Interviewer: The target is a DUF2087 domain-containing protein from Bacillota: MDTQNINKWIKDNKIQKIPKKEKDKIELFNYIANLTFEKNVQYTEKEINEKLKNFYIDYALLRRYMVDYKILSRTRDCKTYWY

The starting binder is a nanobody: EVQLVESGGGLVQPGGSLRLSCAASGRDIDLYLMAWYRQAPGKGRELVAGISLFDSTGYADSVKGRFTISRDNAKNTLYLQMNSLRPEDTAVYYCAAKLYGYGYKFNPEGFTAEYWGQGTLVTVSS

Where does it sit?

Designer: On a mostly helical surface spanning target Glu22 to Asn34, plus Tyr69, Lys70 and Tyr83. Numbering is sequential along each chain, not an antibody scheme. Every structure and effect on binding here is computed rather than measured.

Interviewer: With that nanobody as parent, what do Tyr100→Lys and Tyr102→Trp do in CDR3?

Designer: They are expected to reduce affinity sharply. In the parent, Tyr100 hydrogen-bonds to target Glu22 and lies against Ile26, Tyr69 and Lys70, while binder Tyr102 hydrogen-bonds to target Asn34. The variant has no reliable pose; lysine may replace the ring's broad surface poorly.

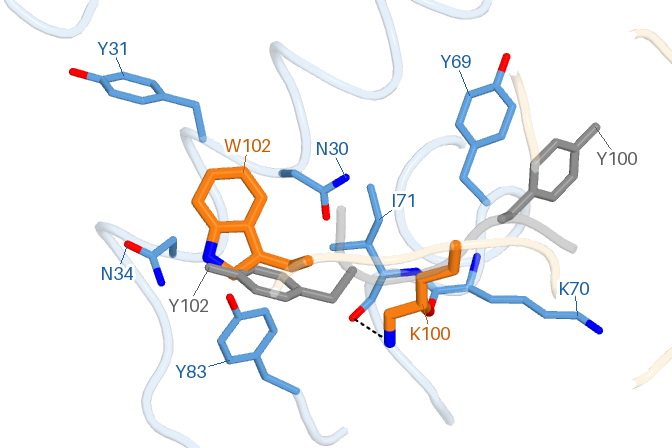
Tyr100→Lys and Tyr102→Trp, old side chains gray and new orange, with target residues including Asn34, Tyr69 and Tyr83 in blue. Here and below, any dashes link polar atoms that lie close in one sampled model; the description keeps to bonds found in a majority of the models.

Interviewer: And Leu31→Arg with Tyr100→Trp?

Designer: That pair is expected to hurt. CDR1's Leu31 normally rests against target Glu22 and Lys23. The new contacts are uncertain, but arginine could repel that lysine, and tryptophan lacks tyrosine's hydroxyl.

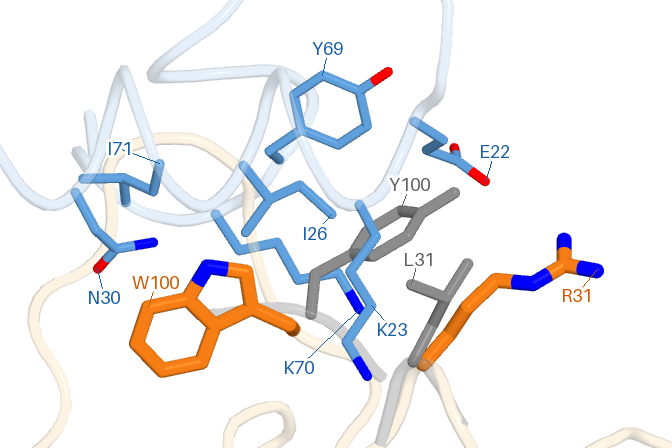
Leu31→Arg and Tyr100→Trp overlaid on the parent's pose, near target Glu22, Lys23 and Ile26.

Interviewer: What about Asp30→Asn and Phe54→Asp?

Designer: They are expected to hurt badly. Asp30 only grazes target Lys23, but CDR2's Phe54 covers target Lys23, Ile26 and Glu27. No clear pose emerges; a carboxylate probably suits neither greasy Ile26 nor acidic Glu27.

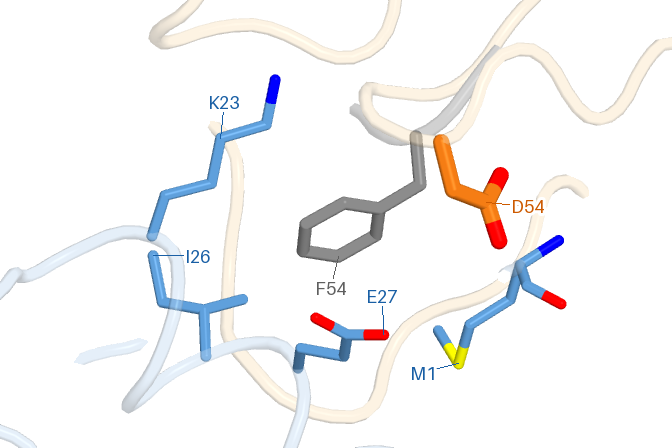
Phe54→Asp overlaid on the parent's pose, beside target Lys23, Ile26 and Glu27.

Interviewer: Gly110→Ser with Glu114→Asp?

Designer: This round is expected to reduce affinity. Gly110 has no lasting target contact, whereas Glu114 forms a salt bridge with target Lys70. Aspartate keeps the charge but may fall short, though the variant's placement is unsure.

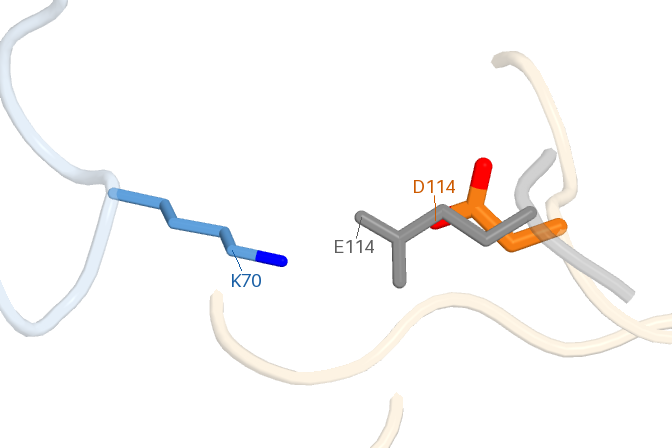
Glu114→Asp with target Lys70.

Interviewer: How do Tyr104→Asn and Lys105→Tyr fare?

Designer: A large loss of affinity is expected. Tyr104 leans on target Met1, Thr3 and Asn34, while binder Lys105 has no regular partner. Lost ring packing is a plausible cause, without a dependable pose to confirm it.

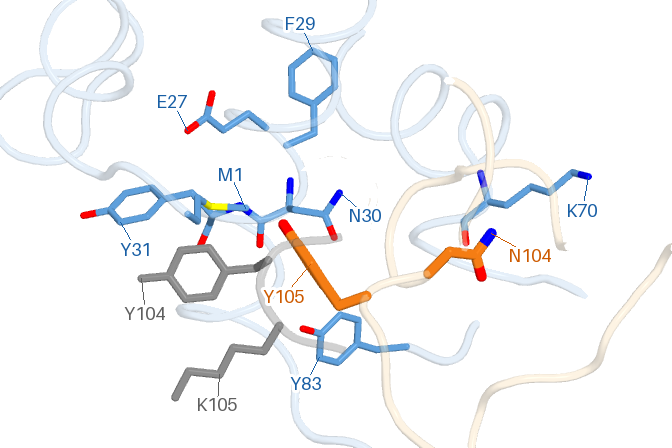
Tyr104→Asn and Lys105→Tyr overlaid on the parent's pose, near target Met1, Asn30 and Tyr31.

Interviewer: Gly101→Leu and Gly103→Asn?

Designer: They are expected to hurt severely. These glycines make backbone hydrogen bonds to target Tyr69 and Asn30, respectively. The new arrangement is unresolved, but side chains may obstruct the loop's close approach.

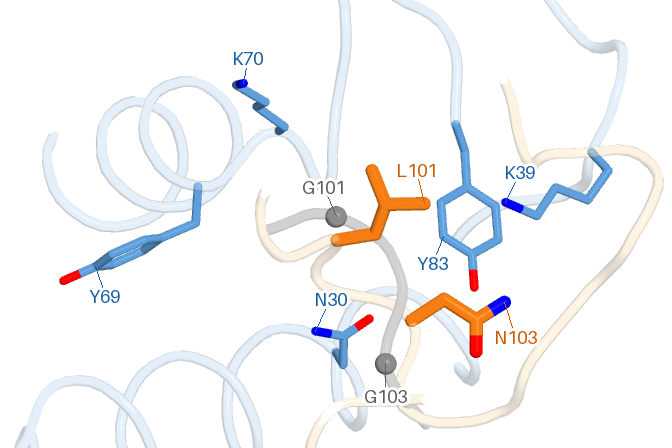
Gly101→Leu and Gly103→Asn overlaid on the parent's pose, near target Asn30 and Tyr69.

Interviewer: What comes of Ser56→Gly and Pro108→Leu?

Designer: They are expected to enhance affinity, and this becomes the parent. Neither position steadily touches the target, before or after. Elsewhere, binder Phe54 gains packing against target Asn30, and binder Leu53 eases off target Ile26. Altered loop flexibility might contribute; the contacts leave the cause open.

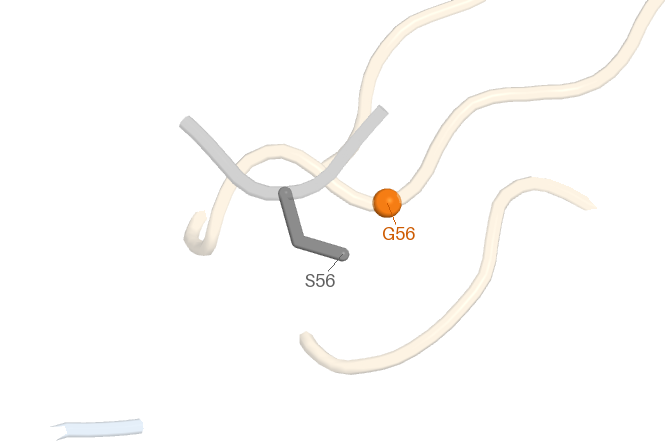
Ser56→Gly, with no target residue close enough to draw.

Interviewer: On that parent, Tyr102→Ser and Tyr104→Asn?

Designer: These swaps are expected to reduce affinity greatly. The first ring meets target Asn34 and Tyr83, the second Asn30, Tyr31 and Asn34. Shrinking both probably sacrifices too much packing, although the resulting pose is uncertain.

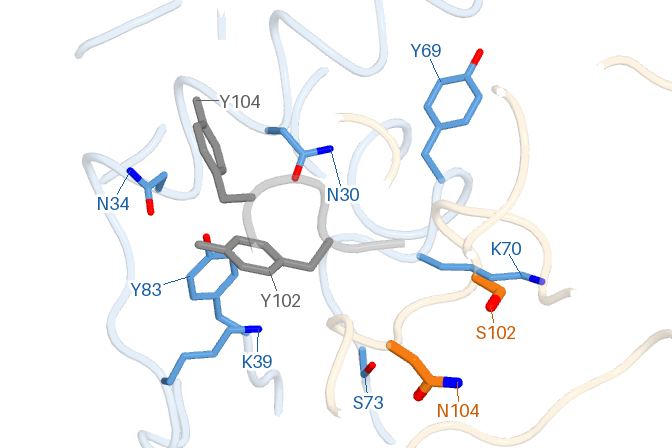
Tyr102→Ser and Tyr104→Asn overlaid on the parent's pose, near target Asn30, Asn34 and Tyr83.

Interviewer: Leu99→Phe with Gly103→Met?

Designer: That is expected to hurt a great deal. The original residues hydrogen-bond through their backbones to target Lys70 and Asn30, respectively. The variant cannot be placed reliably; extra bulk could displace those backbones.

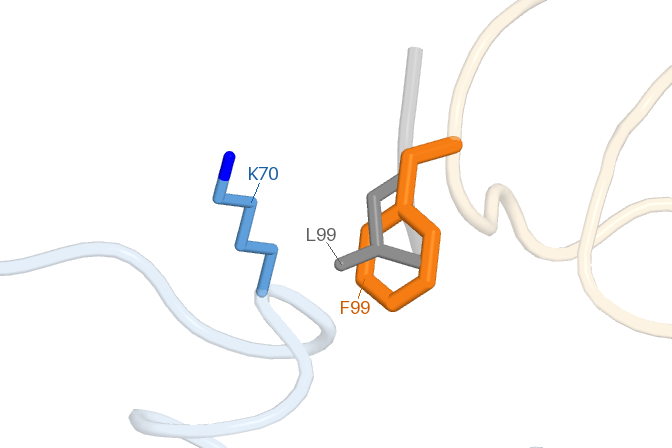
Leu99→Phe beside target Lys70.

Interviewer: And Phe54→Arg with Tyr104→Ile?

Designer: Affinity is expected to fall steeply. Both rings adjoin target Asn30, and binder Phe54 also covers target Ile26 and Glu27. New contacts are unclear, but neither a charged chain nor a branched one seems likely to reproduce that packing.

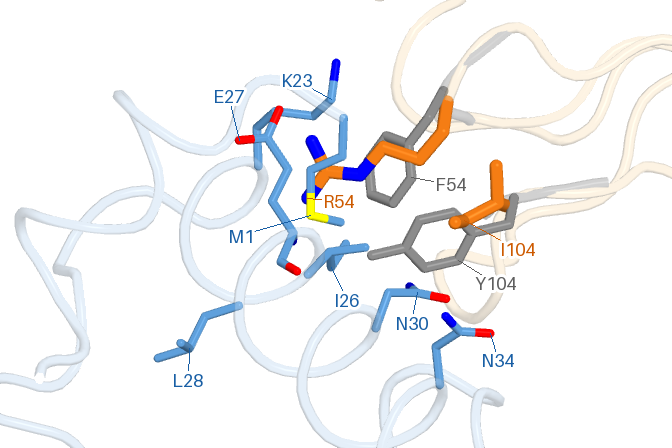
Phe54→Arg and Tyr104→Ile overlaid on the parent's pose, near target Ile26, Glu27 and Asn30.

Interviewer: What about Tyr104→Asn with Leu108→Tyr?

Designer: This pair is expected to hurt, and it yields no trustworthy pose. Leu108 has no steady target contact, so suspicion falls on removing the ring from target Asn30, Tyr31 and Asn34. Asn104 has now fared poorly alongside three different swaps.

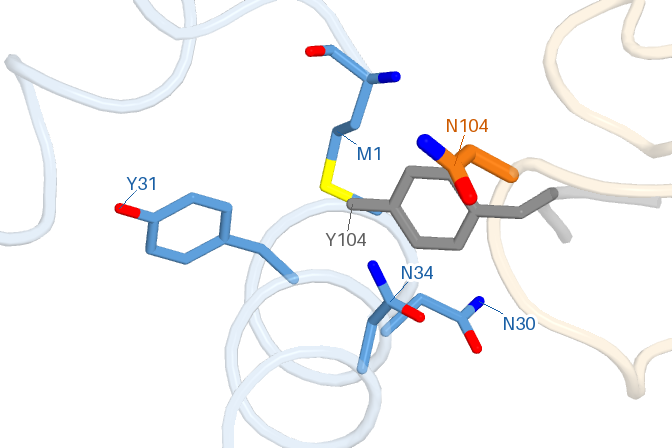
Tyr104→Asn near target Asn30, Tyr31 and Asn34.

Interviewer: Leu53→Ile and Phe54→Tyr?

Designer: They are expected to reduce affinity sharply, despite their conservative chemistry. Leu53 only brushes target Lys23 and Ile26. An added hydroxyl may fit poorly where Phe54 sits, or isoleucine's branching may disturb CDR2. With no settled pose, either is conjecture.

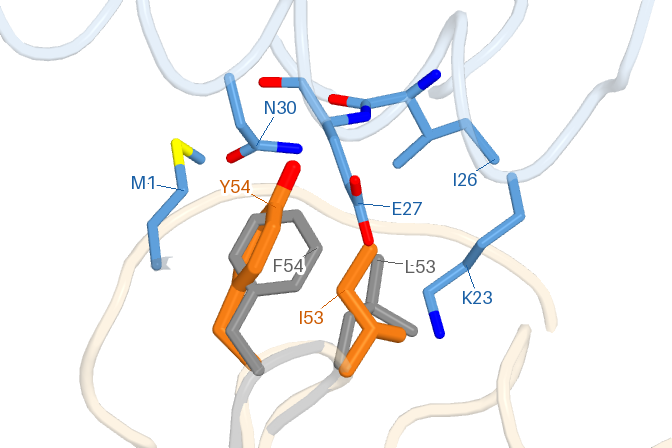
Leu53→Ile and Phe54→Tyr overlaid on the parent's pose, near target Ile26, Glu27 and Asn30.

Interviewer: How about Phe54→Met and Tyr102→Asn?

Designer: Together they are expected to help, and both carry forward. Met54 keeps packing against target Ile26 and Glu27 but loses Asn30. Binder Asn102 still meets target Tyr83, without tyrosine's bond to Asn34. Binder Gly101 also loses a backbone bond to target Asn30, so the contacts don't explain the gain.

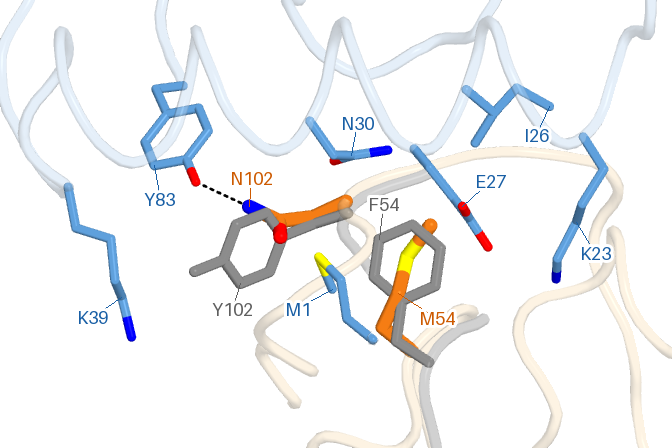
Phe54→Met and Tyr102→Asn with target Ile26, Glu27 and Tyr83.

Interviewer: Then Tyr32→Met and Met54→Phe?

Designer: This round is expected to enhance affinity greatly, giving a new parent. Position 32 makes no steady target contact either way. The restored Phe54 adds target Met1 and Asn30 to Ile26 and Glu27. Binder Gly101 regains its bond to target Asn30, and binder Asn102 now hydrogen-bonds to target Lys39 and the Ile71 backbone. The ring may fill its patch better, but neither swap can take sole credit.

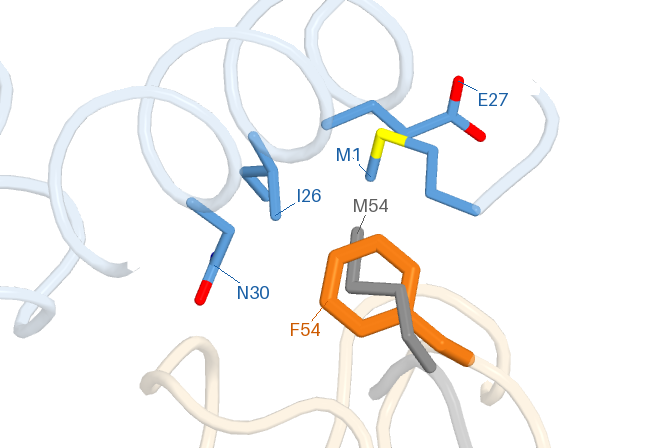
Met54→Phe with target Met1, Ile26, Glu27 and Asn30.

Interviewer: Leu53→Asp with Leu99→Gly?

Designer: They are expected to hurt badly, and the pose becomes uncertain. Leu53 skims target Lys23 and Ile26, while binder Leu99's backbone bonds to target Lys70. Charge beside that isoleucine could be costly, and glycine might slacken CDR3.

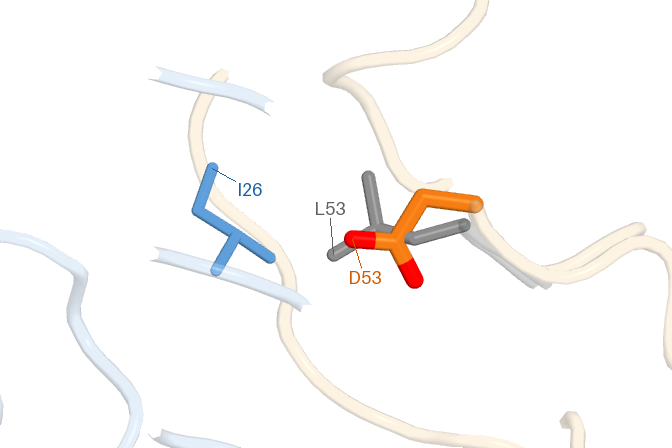
Leu53→Asp overlaid on the parent's pose, beside target Ile26.

Interviewer: What do Asn102→Tyr and Tyr104→Phe do?

Designer: They are expected to reduce affinity. Tyr102 trades the bonds to target Lys39 and Ile71 for one to Asn34. Binder Phe104 lies against target Met1, Asn30, Tyr31 and Asn34 but loses the bond to Tyr31's backbone. Binder Phe54 also shifts from target Asn30 to Lys23. The lost hydrogen bonds may outweigh any added packing.

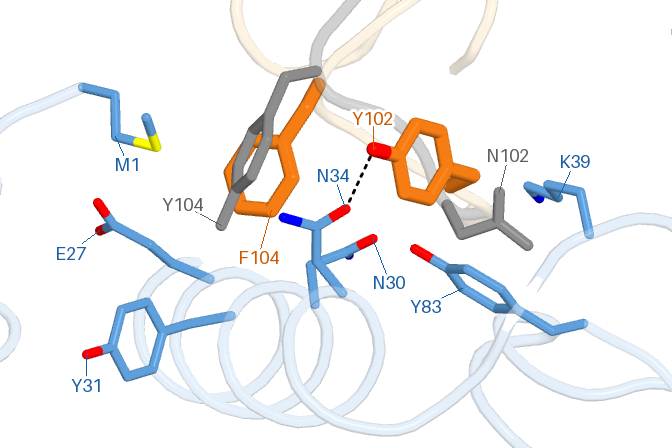
Asn102→Tyr and Tyr104→Phe with target Tyr31, Asn34, Lys39 and Tyr83.

Interviewer: And Gly103→Asn with Tyr104→His?

Designer: A large drop in affinity is expected. Asn103 loses glycine's backbone bond to target Asn30. Binder His104 touches target Met1 and Asn30 but gives up Asn34 and the bond to Tyr31, perhaps because it is shorter than tyrosine.

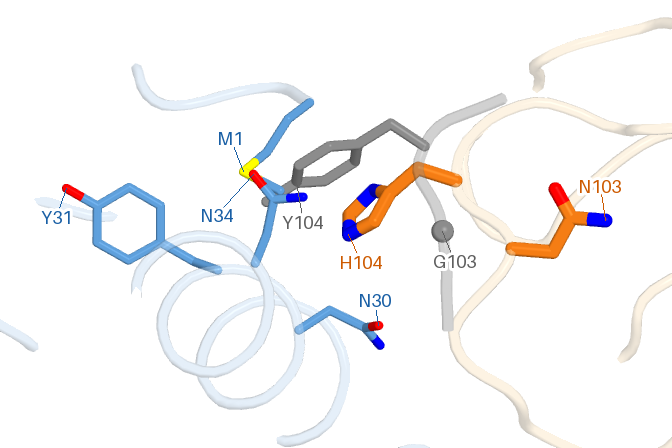
Gly103→Asn and Tyr104→His with target Met1, Asn30, Tyr31 and Asn34.

Interviewer: Which design ranks highest overall?

Designer: The one carrying Tyr32→Met, Ser56→Gly, Tyr102→Asn and Pro108→Leu, with predicted affinity far above the start: EVQLVESGGGLVQPGGSLRLSCAASGRDIDLMLMAWYRQAPGKGRELVAGISLFDGTGYADSVKGRFTISRDNAKNTLYLQMNSLRPEDTAVYYCAAKLYGNGYKFNLEGFTAEYWGQGTLVTVSS

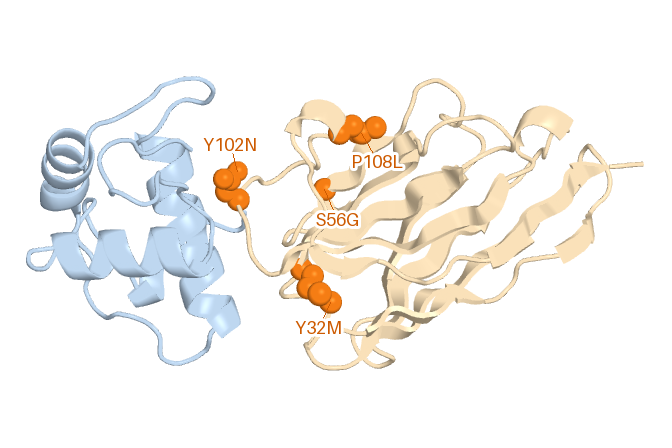
The whole final complex, target pale blue and binder pale orange, with side chains that differ from the start as orange spheres.

Interviewer: So what does this target want from a binder?

Designer: The predictions favor a CDR3 whose backbone lies close to the target. Binder Leu99, Gly101 and Gly103 supply backbone hydrogen bonds to target Lys70, Tyr69 and Asn30, probably helped by the glycines' small size. Tyrosines at binder positions 100 and 104 combine ring packing with hydrogen bonds, and a compact amide at 102 can reach target Lys39 and Ile71.

Around that loop, they favor phenylalanine at binder position 54 over target Ile26, leucine at 31 against target Glu22 and Lys23, and glutamate at 114 opposite target Lys70. Binder Arg27 adds a salt bridge to target Glu22.

They disfavor side chains at 101 and 103, charged or hydroxyl-bearing residues at 54, and replacing either tyrosine. Because the swaps all come in pairs, each single-position preference remains an inference.